# Side-chain replacements in a minibinder against a Streptomyces regulator

The target is a helix-turn-helix transcriptional regulator from Streptomyces.

Target sequence: GAAPRPRGPTAPGSHPGGYRELSGREVEVLRLVAEGQSNKAIGVSMGLSALTVKSHLARIARKLGTGDRAGMVAVALRTGIIH

Starting binder sequence: SPGMLPGDAEEMRKEVNKMLKEVTKDTDDPEIKKQAKKILMKDMRQLGEFVVNQLEEKGLDEGNPTDEEMHEATQEVMEEIIEDAKEQLQ

Structure prediction before any mutation:
């Protein structure tokens, strides 16, 4: 078998040169971000506080390797995570 | 953070004000209140990073934390921010 250490699908903390797979819940958050919704509005939609949404976004940002909303949406569209 | 929506900034400000009241409930000193607000604003800007780090310490970063686990981690970090601020100000 191959030794795919550099290509491993998930590693704790991050994955260089690519993105980690988002959960279904994280995709749902990101889709609402792409629609232009604030963390508060996302929270209303999902039954979460705005701060909990912020925490989900921080996890998404770490997985995608970008720190801002526009960057997250751009990566998600480019890679096919959302349409 | 860059690109923060106006509603998100307002929600952060409301939460910081609640925390400030708790941290400074035993003082009227304006310098202490100013210092407390500075500490809380700085730490709350990093709230997401602190929460993700806590999830890693608990071994939850490989799985997908539930909404409830994420909420609990967020609340725990906020409690730690409050206690640390109180300790810095004594």
């Amino acid at each position: 078998g191959a030794a795919p250490r550099p290509r491993g699908p998930t590693a704790p903390g991050s994955h260089p040169g690519g993105y980690r797979e988002l959960s279904g819940r994280e995709v749902e958050v990101l889709r609402l971000v792409a629609e232009g919704q604030s963390n508060k509005a996302i929270g209303v939609s999902m039954g979460l506080s705005a701060l909990t949404v912020k925490s989900h976004l921080a996890r998404i940002a770490r997985k995608l390797g970008t720190g801002d909303r526009a960057g997250m949406v751009a990566v998600a569209l480019r890679t096919g995570i959302i349409h | 953070s860059p690109g923060m929506l106006p509603g998100d900034a307002e929600e952060m400000r409301k939460e910081v004000n609640k925390m400030l009241k708790e941290v400074t409930k035993d003082t009227d000193d304006p310098e202490i209140k100013k210092q407390a607000k500075k500490i809380l604003m700085k730490d709350m800007r990093q709230l997401g990073e602190f929460v993700v780090n806590q999830l890693e310490e608990k071994g939850l970063d490989e799985g997908n934390p539930t909404d409830e686990e994420m909420h609990e981690a967020t609340q725990e970090v906020m409690e730690e921010i409050i206690e640390d601020a109180k300790e810095q100000l004594q």

All structures and binding effects here are model predictions, so experiments might show something different.

## D43N

If the binder takes on D43N, its engagement with the target is predicted to be preserved. Position 43, in the binder's second helix, makes no lasting contact as either aspartate or asparagine, which probably explains why losing the charge matters so little. The starting binder remains the best design so far.

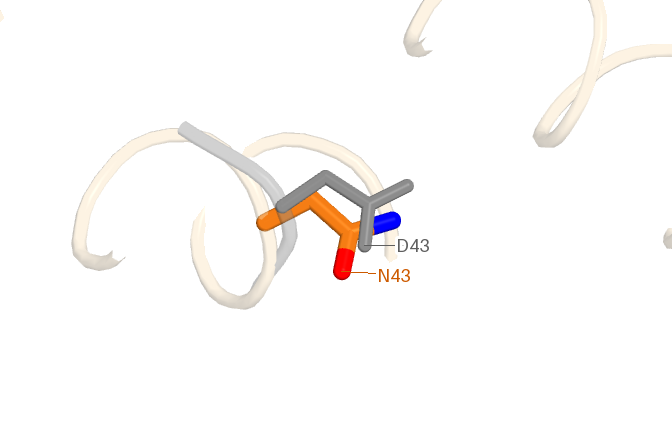
D43N, with no target residue near enough to draw; close-ups show the old side chain in gray, the new one in orange and target residues in blue. Only one of the repeated predictions is pictured each time, with dashes for its possible hydrogen bonds; the text goes by what most predictions agree on, which may be fewer bonds.

## E56W + H71S

Basically, E56W + H71S pushes predicted binding sharply downward. Before the change, Glu56 in the binder's second helix forms a salt bridge with target Arg62, and His71 in the third helix hydrogen-bonds to target Thr52. Tryptophan has no negative charge, and serine may be too short to reach. The mutant cannot be placed reliably on the target, either replacement could be responsible, and neither is kept.

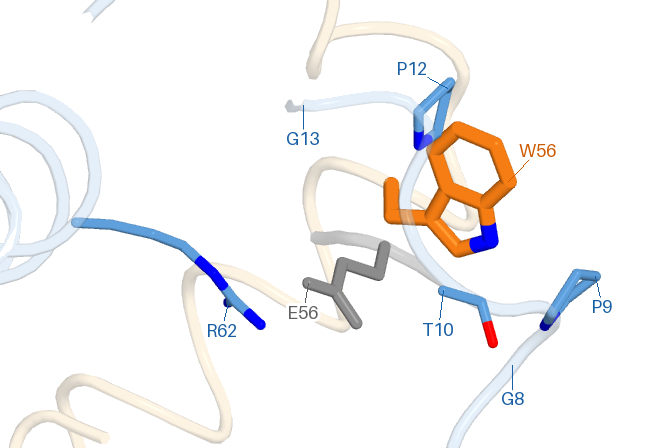
E56W near target Arg62, Pro12 and Gly13.

## M70V

The M70V variant of the binder loses much of its predicted affinity and is dropped. Met70, in the binder's third helix, lies against target Thr52, Ser55 and His56. The mutant yields no trustworthy complex, but a short, branched valine probably cannot cover the surface that a long, flexible methionine does.

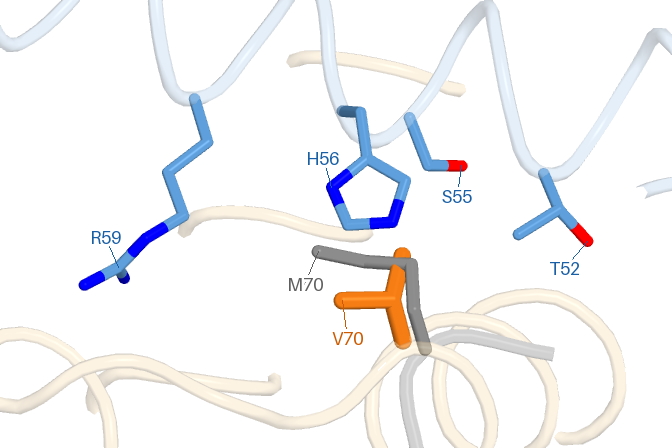
M70V with target Thr52, Ser55, His56 and Arg59.

## E11K

On this prediction, E11K would make binding far weaker. Glu11, in the binder's first helix, rests against target Lys40 and forms a salt bridge with it. The mutant's placement is uncertain, but lysine would turn that attraction into repulsion, with binder Lys14 already adding positive charge nearby. Glu11 stays.

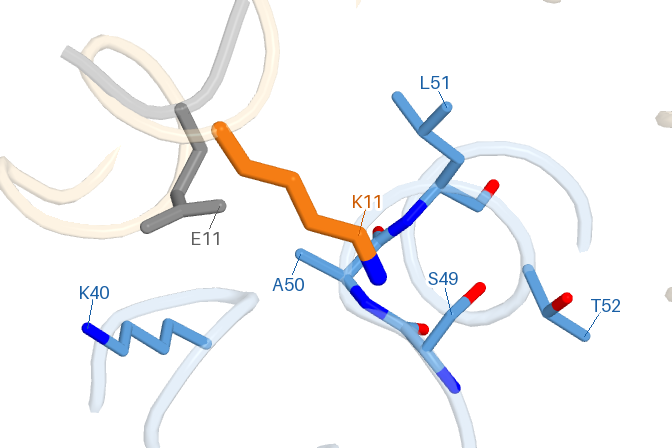
E11K, overlaid on the earlier design's pose, near target Lys40, Ala50 and Leu51.

## E62A

The way I see it, E62A is a large loss for predicted binding. Glu62 sits in the loop between the binder's second and third helices and has no persistent contact with the target, yet the alanine mutant has no dependable binding mode. The contacts do not explain this result. The replacement is discarded.

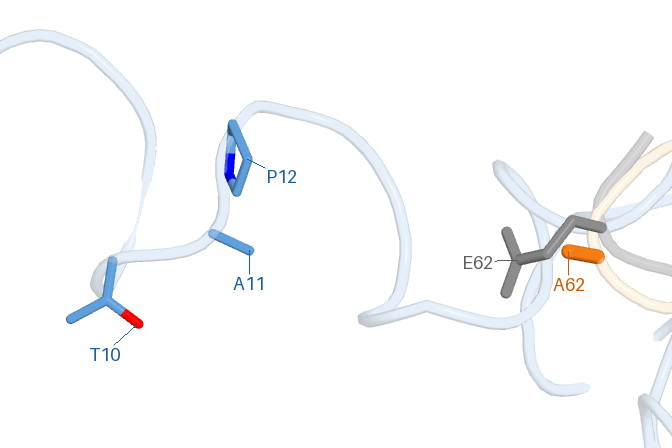
E62A near target Thr10, Ala11 and Pro12.

## E15L + V52I

Against the target, the E15L + V52I variant is predicted to perform far worse than the best design so far. Glu15, in the binder's first helix, leans on target Leu51, while Val52 in the second fits against target Ala58, Arg59 and Arg62. Leucine looks a reasonable partner for Leu51, and isoleucine adds only one carbon, yet no convincing complex emerges. Crowding at position 52 is possible, but the effects cannot be separated. Neither replacement is kept.

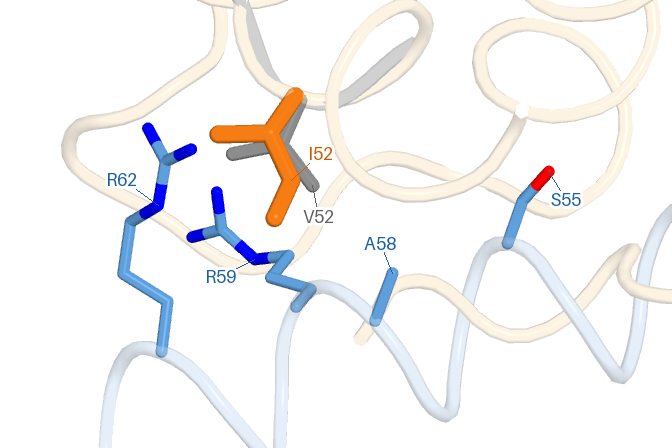
V52I, overlaid on the earlier design's pose, with target Ala58, Arg59 and Arg62.

## D8T + L47F

If the binder takes on D8T + L47F, its engagement with the target will likely be severely impaired. Asp8, in the binder's first helix, touches target Ser38 and Asn39, hydrogen-bonds to the Asn39 backbone and pairs with target Arg69. Leu47, in the second helix, nestles against target Leu51 and Lys54. Threonine cannot form the salt bridge, and phenylalanine may be too bulky. Either could explain why the mutant finds no clear placement, and both are dropped.

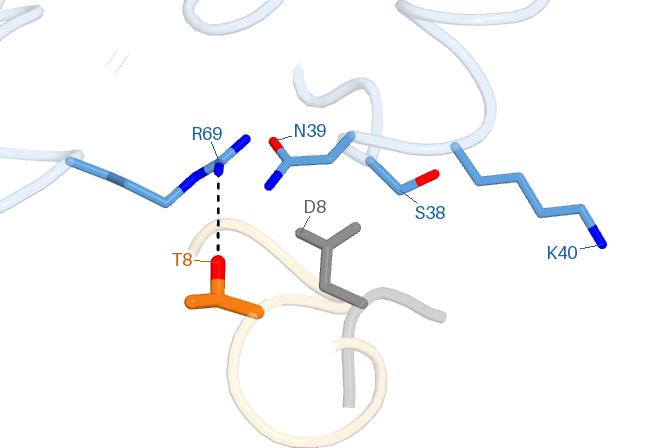
D8T with target Ser38, Asn39, Lys40 and Arg69.

## V51I + E56A

Basically, V51I + E56A pushes computed binding far downward, leaving the bound arrangement unresolved. In the binder's second helix, isoleucine adds bulk where Val51 meets target Ser55, and alanine removes the charge that Glu56 offers target Arg62. Both mutants lacking Glu56 fare badly, which suggests its salt bridge matters, although each carries another replacement. The starting binder is retained.

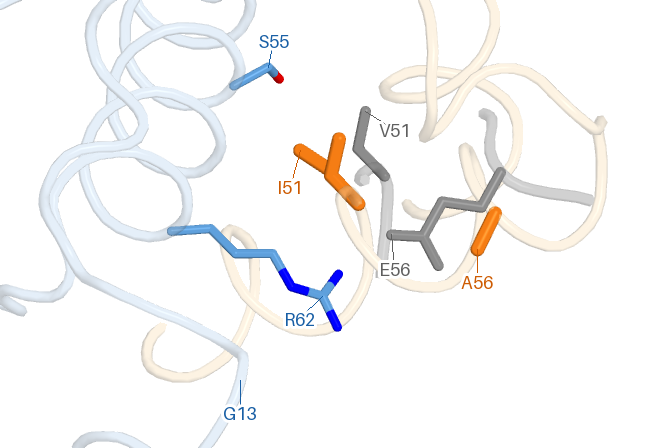
V51I + E56A with target Ser55 and Arg62.

## G63W + M70E

The G63W + M70E variant suffers a steep fall in predicted affinity and is set aside. The backbone of binder Gly63 hydrogen-bonds to target Arg59, and tryptophan may not allow the same loop shape. Glutamate at position 70 puts a charge where methionine lies against target Thr52, Ser55 and His56. With no reliable complex to inspect, both explanations remain tentative.

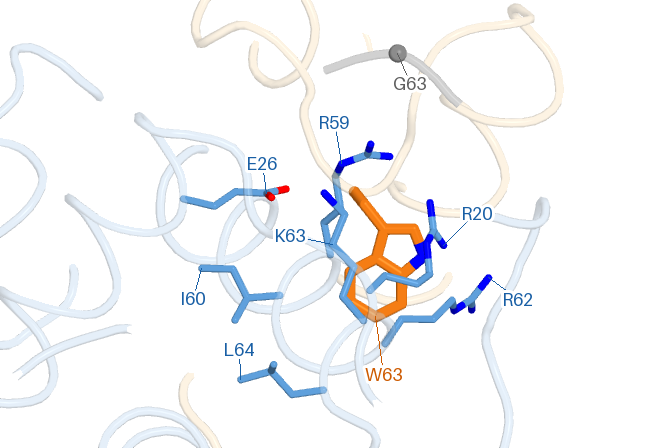
G63W, overlaid on the earlier design's pose, near target Glu26, Arg59, Arg62 and Lys63.

## E62Y + M78I

On this prediction, E62Y + M78I would make binding weaker. Binder position 62 still has no regular partner as tyrosine. In the third helix, Met78 rests on target Leu51, whereas isoleucine only grazes it. Binder Glu11 gains contact with target Ala50, but the backbone of binder Asp61 loses its hydrogen bond to target Arg59. A disturbed loop may contribute, though neither replacement is isolated. Neither is carried forward.

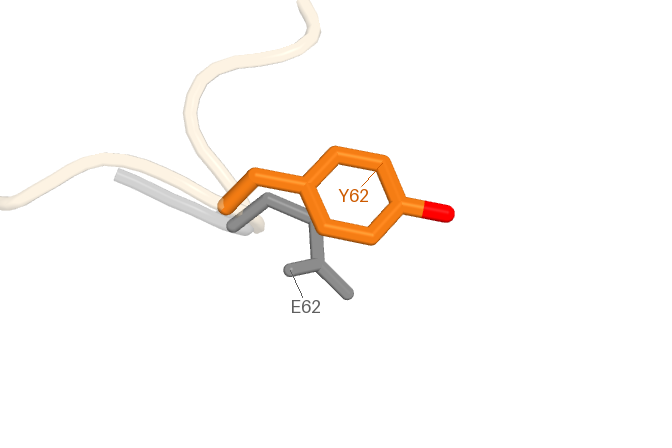
E62Y, with the old binder overlaid on the new pose and no target residue near enough to draw.

## M70H

The way I see it, M70H is a major loss for modelled binding. Histidine hydrogen-bonds to target Ser55 and His56 and touches Arg59, but gives up methionine's contact with target Thr52. Around it, binder Leu47 leaves target Leu51, binder Val51 leaves target Ser55, and binder Thr74 loses its hydrogen bond to that serine. New hydrogen bonds apparently cannot compensate for a poorer overall fit. As with valine, methionine's shape seems hard to replace, so Met70 stays.

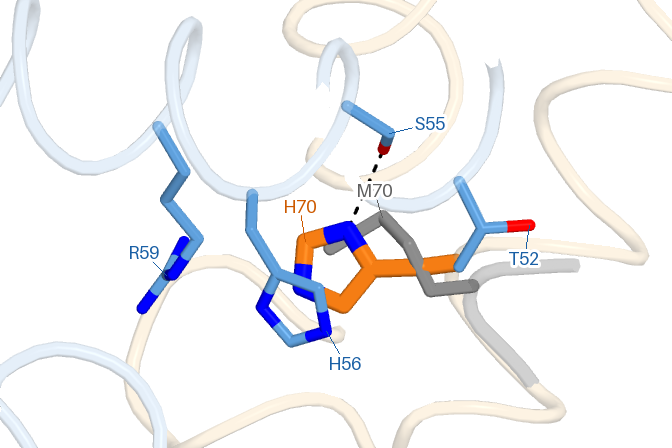
M70H with target Thr52, Ser55, His56 and Arg59.

## D67E + H71L

Against the target, the D67E + H71L variant is expected to perform much worse than the best design so far. Asp67, in the binder's third helix, forms a salt bridge with target Arg25, hydrogen-bonds to target His56 and touches target Leu48. Glutamate keeps the charge but may overshoot these partners, while leucine cannot reproduce His71's hydrogen bond to target Thr52. The model settles on no clear complex, and both replacements are dropped.

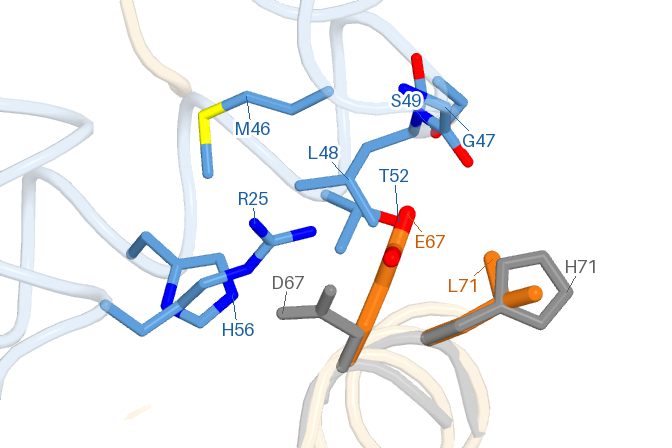
D67E + H71L, overlaid on the earlier design's pose, with target Arg25, Leu48, Thr52 and His56.

## M4E + D84A

If the binder takes on M4E + D84A, its engagement with the target will likely be enhanced. Position 4 lies in the binder's opening loop and position 84 in its third helix. Neither holds a contact with the target before or after, so the contacts leave the gain unexplained. Alanine generally favors helices, but its share here is unknown. This mutant becomes the best design so far.

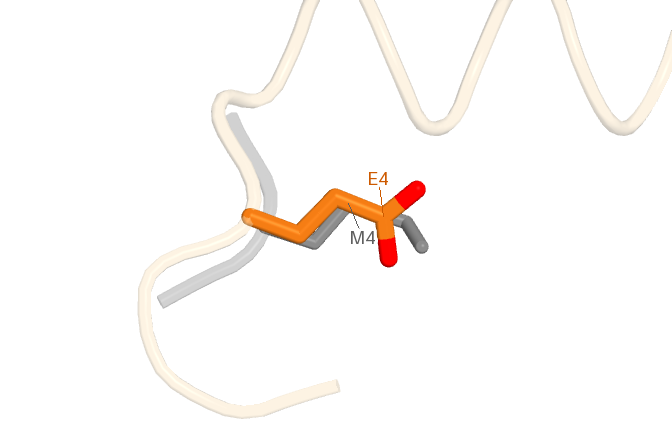
M4E, with no target residue near enough to draw.

## N64D

Basically, N64D pushes predicted binding upward. Asn64, in the loop before the binder's third helix, touches target Ser23 and hydrogen-bonds to target Lys63. Aspartate keeps the Ser23 contact and forms salt bridges with target Arg59 and Lys63. It adds charge with almost no change in shape, and the attraction appears to outweigh repulsion from nearby target Glu26. N64D joins M4E + D84A in the best design so far.

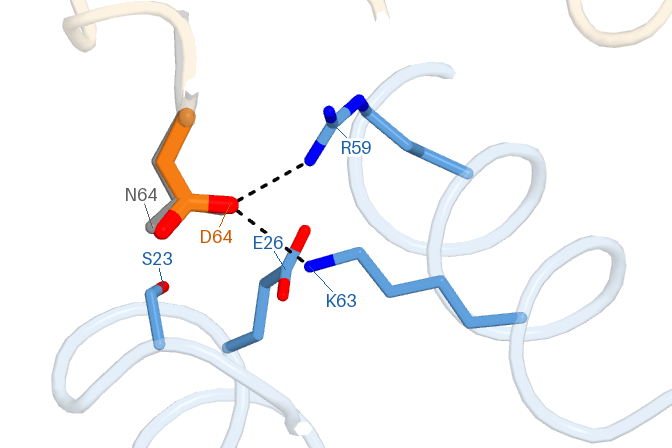
N64D with target Ser23, Glu26, Arg59 and Lys63.

## G7E + M78R

The G7E + M78R variant of the binder gains predicted affinity. Gly7, in the binder's first helix, has no stable partner, whereas glutamate reaches target Ser38 and hydrogen-bonds to it. Arg78 only brushes target Leu51, where methionine sat closely. Binder Leu47 regains a contact with target Lys54 that had lapsed, and binder Glu11 lies less snugly against target Lys40.

The new hydrogen bond is a plausible source of the gain, but neither replacement is tested alone. Since isoleucine and arginine both loosen position 78's contact with Leu51, with opposite outcomes, that contact seems not to be decisive. G7E + M78R is carried into the best design so far.

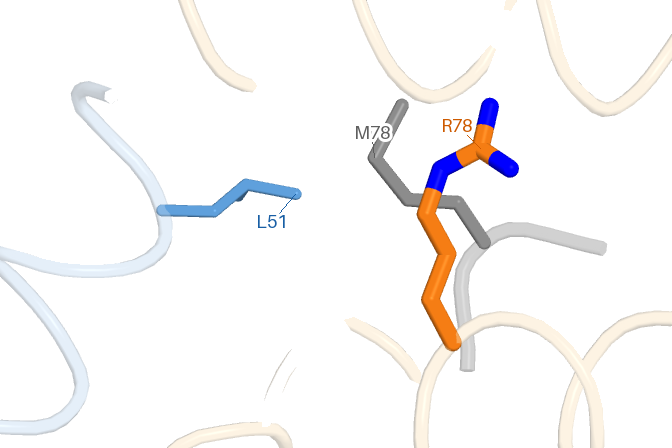
M78R beside target Leu51.

## L5Q + T74E

On this prediction, L5Q + T74E would make binding much weaker. Leu5, in the binder's opening loop, lies against target Ser38 and Arg69. Glutamine keeps Ser38 and hydrogen-bonds to the target's Gly36 backbone, but loses Arg69. In the third helix, Thr74 touches target Leu51 and hydrogen-bonds to target Ser55. Glutamate bonds to both Ser55 and Thr52 but leaves Leu51.

Elsewhere, binder Asp8 and Glu11 gain contacts with target Lys40, and binder Asp64 gains a hydrogen bond to target Ser23 while losing its salt bridge to target Arg59. Binder Met44 and Leu47 lose contact with target Leu51 and Lys54, respectively. The added polar contacts seem a poor trade for the lost packing and charge pairing. Neither replacement is kept.

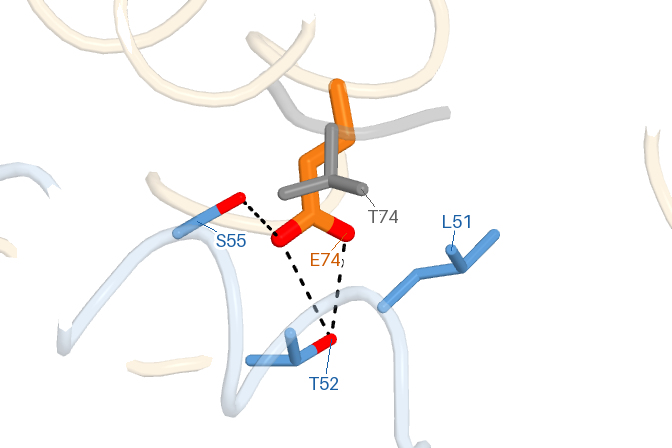
T74E with target Leu51, Thr52 and Ser55.

## R45G + E62M

The way I see it, R45G + E62M is a non-event for predicted binding. Arg45, in the binder's second helix, only skims target Lys54, and binder Glu62 now just grazes target Arg20. Losing such marginal contacts plausibly costs little. Position 62 can therefore do without glutamate in this background, leaving the alanine result unexplained. The best design so far is unchanged.

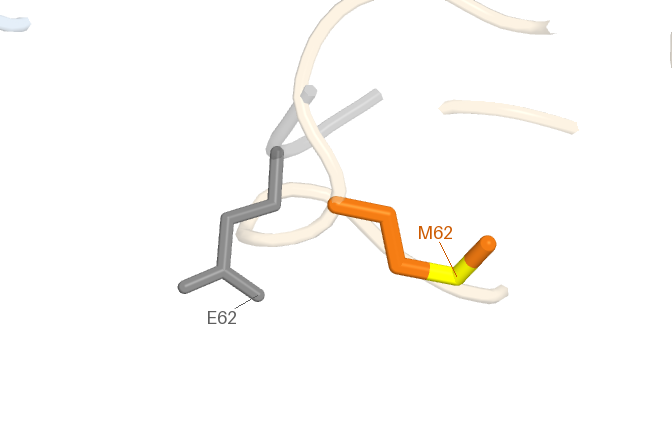
E62M, with no target residue near enough to draw.

## D8L + M70S

Against the target, the D8L + M70S variant is predicted to perform far worse than the best design so far, with no credible bound arrangement. Leucine can supply neither Asp8's hydrogen bond to the target's Asn39 backbone nor its salt bridge to target Arg69. Serine is probably too small to span target Thr52, Ser55, His56 and Arg59 as Met70 now does. Either loss could suffice, and both replacements are discarded.

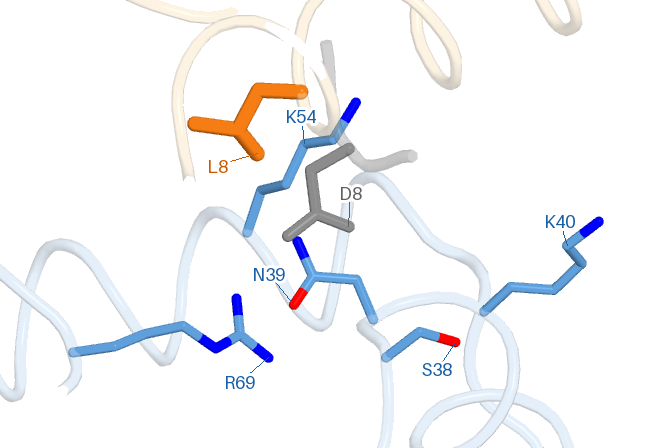
D8L with target Ser38, Asn39, Lys40 and Arg69.

## The resulting design

The best design overall carries M4E + G7E + N64D + M78R + D84A. It is predicted to bind far better than the starting binder, with a confidently modelled interface.

Final binder sequence: SPGELPEDAEEMRKEVNKMLKEVTKDTDDPEIKKQAKKILMKDMRQLGEFVVNQLEEKGLDEGDPTDEEMHEATQEVREEIIEAAKEQLQ

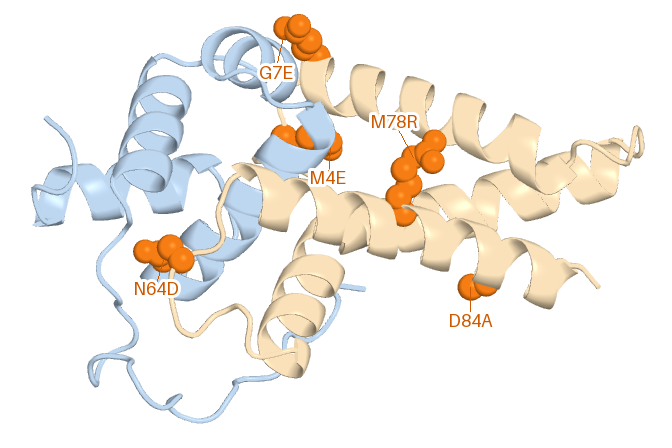
The whole final complex, with the target in pale blue, the binder in pale orange and side chains that differ from the start as orange spheres.

## What this target wants from a binder

The predictions favor close, largely nonpolar packing along the target helix running from Leu51 to Arg62. Binder Met44, Leu47, Val51, Val52, Met70 and Thr74 supply much of it. The evidence is clearest for a long, flexible methionine at position 70, where valine and histidine are each very costly on their own.

Around this center, the predictions favor acidic binder side chains facing basic target residues: Asp8 with Arg69, Glu11 with Lys40, Glu56 with Arg62, Asp64 with Arg59 and Lys63, and Asp67 with Arg25. Single replacements support this at positions 11 and 64, while the others rest on contacts and paired changes. Hydrogen bonds from binder Glu7, Asn53, His71 and Thr74 to target Ser38, Arg62, Thr52 and Ser55, respectively, round out the interface.

The predictions disfavor a positive charge at binder position 11 and new hydrogen bonds that come at the expense of packing. More tentatively, they discourage extra bulk at binder positions 47, 51, 52 and 63. Positions with no evident partner also deserve care, since replacing them can move predicted binding in either direction.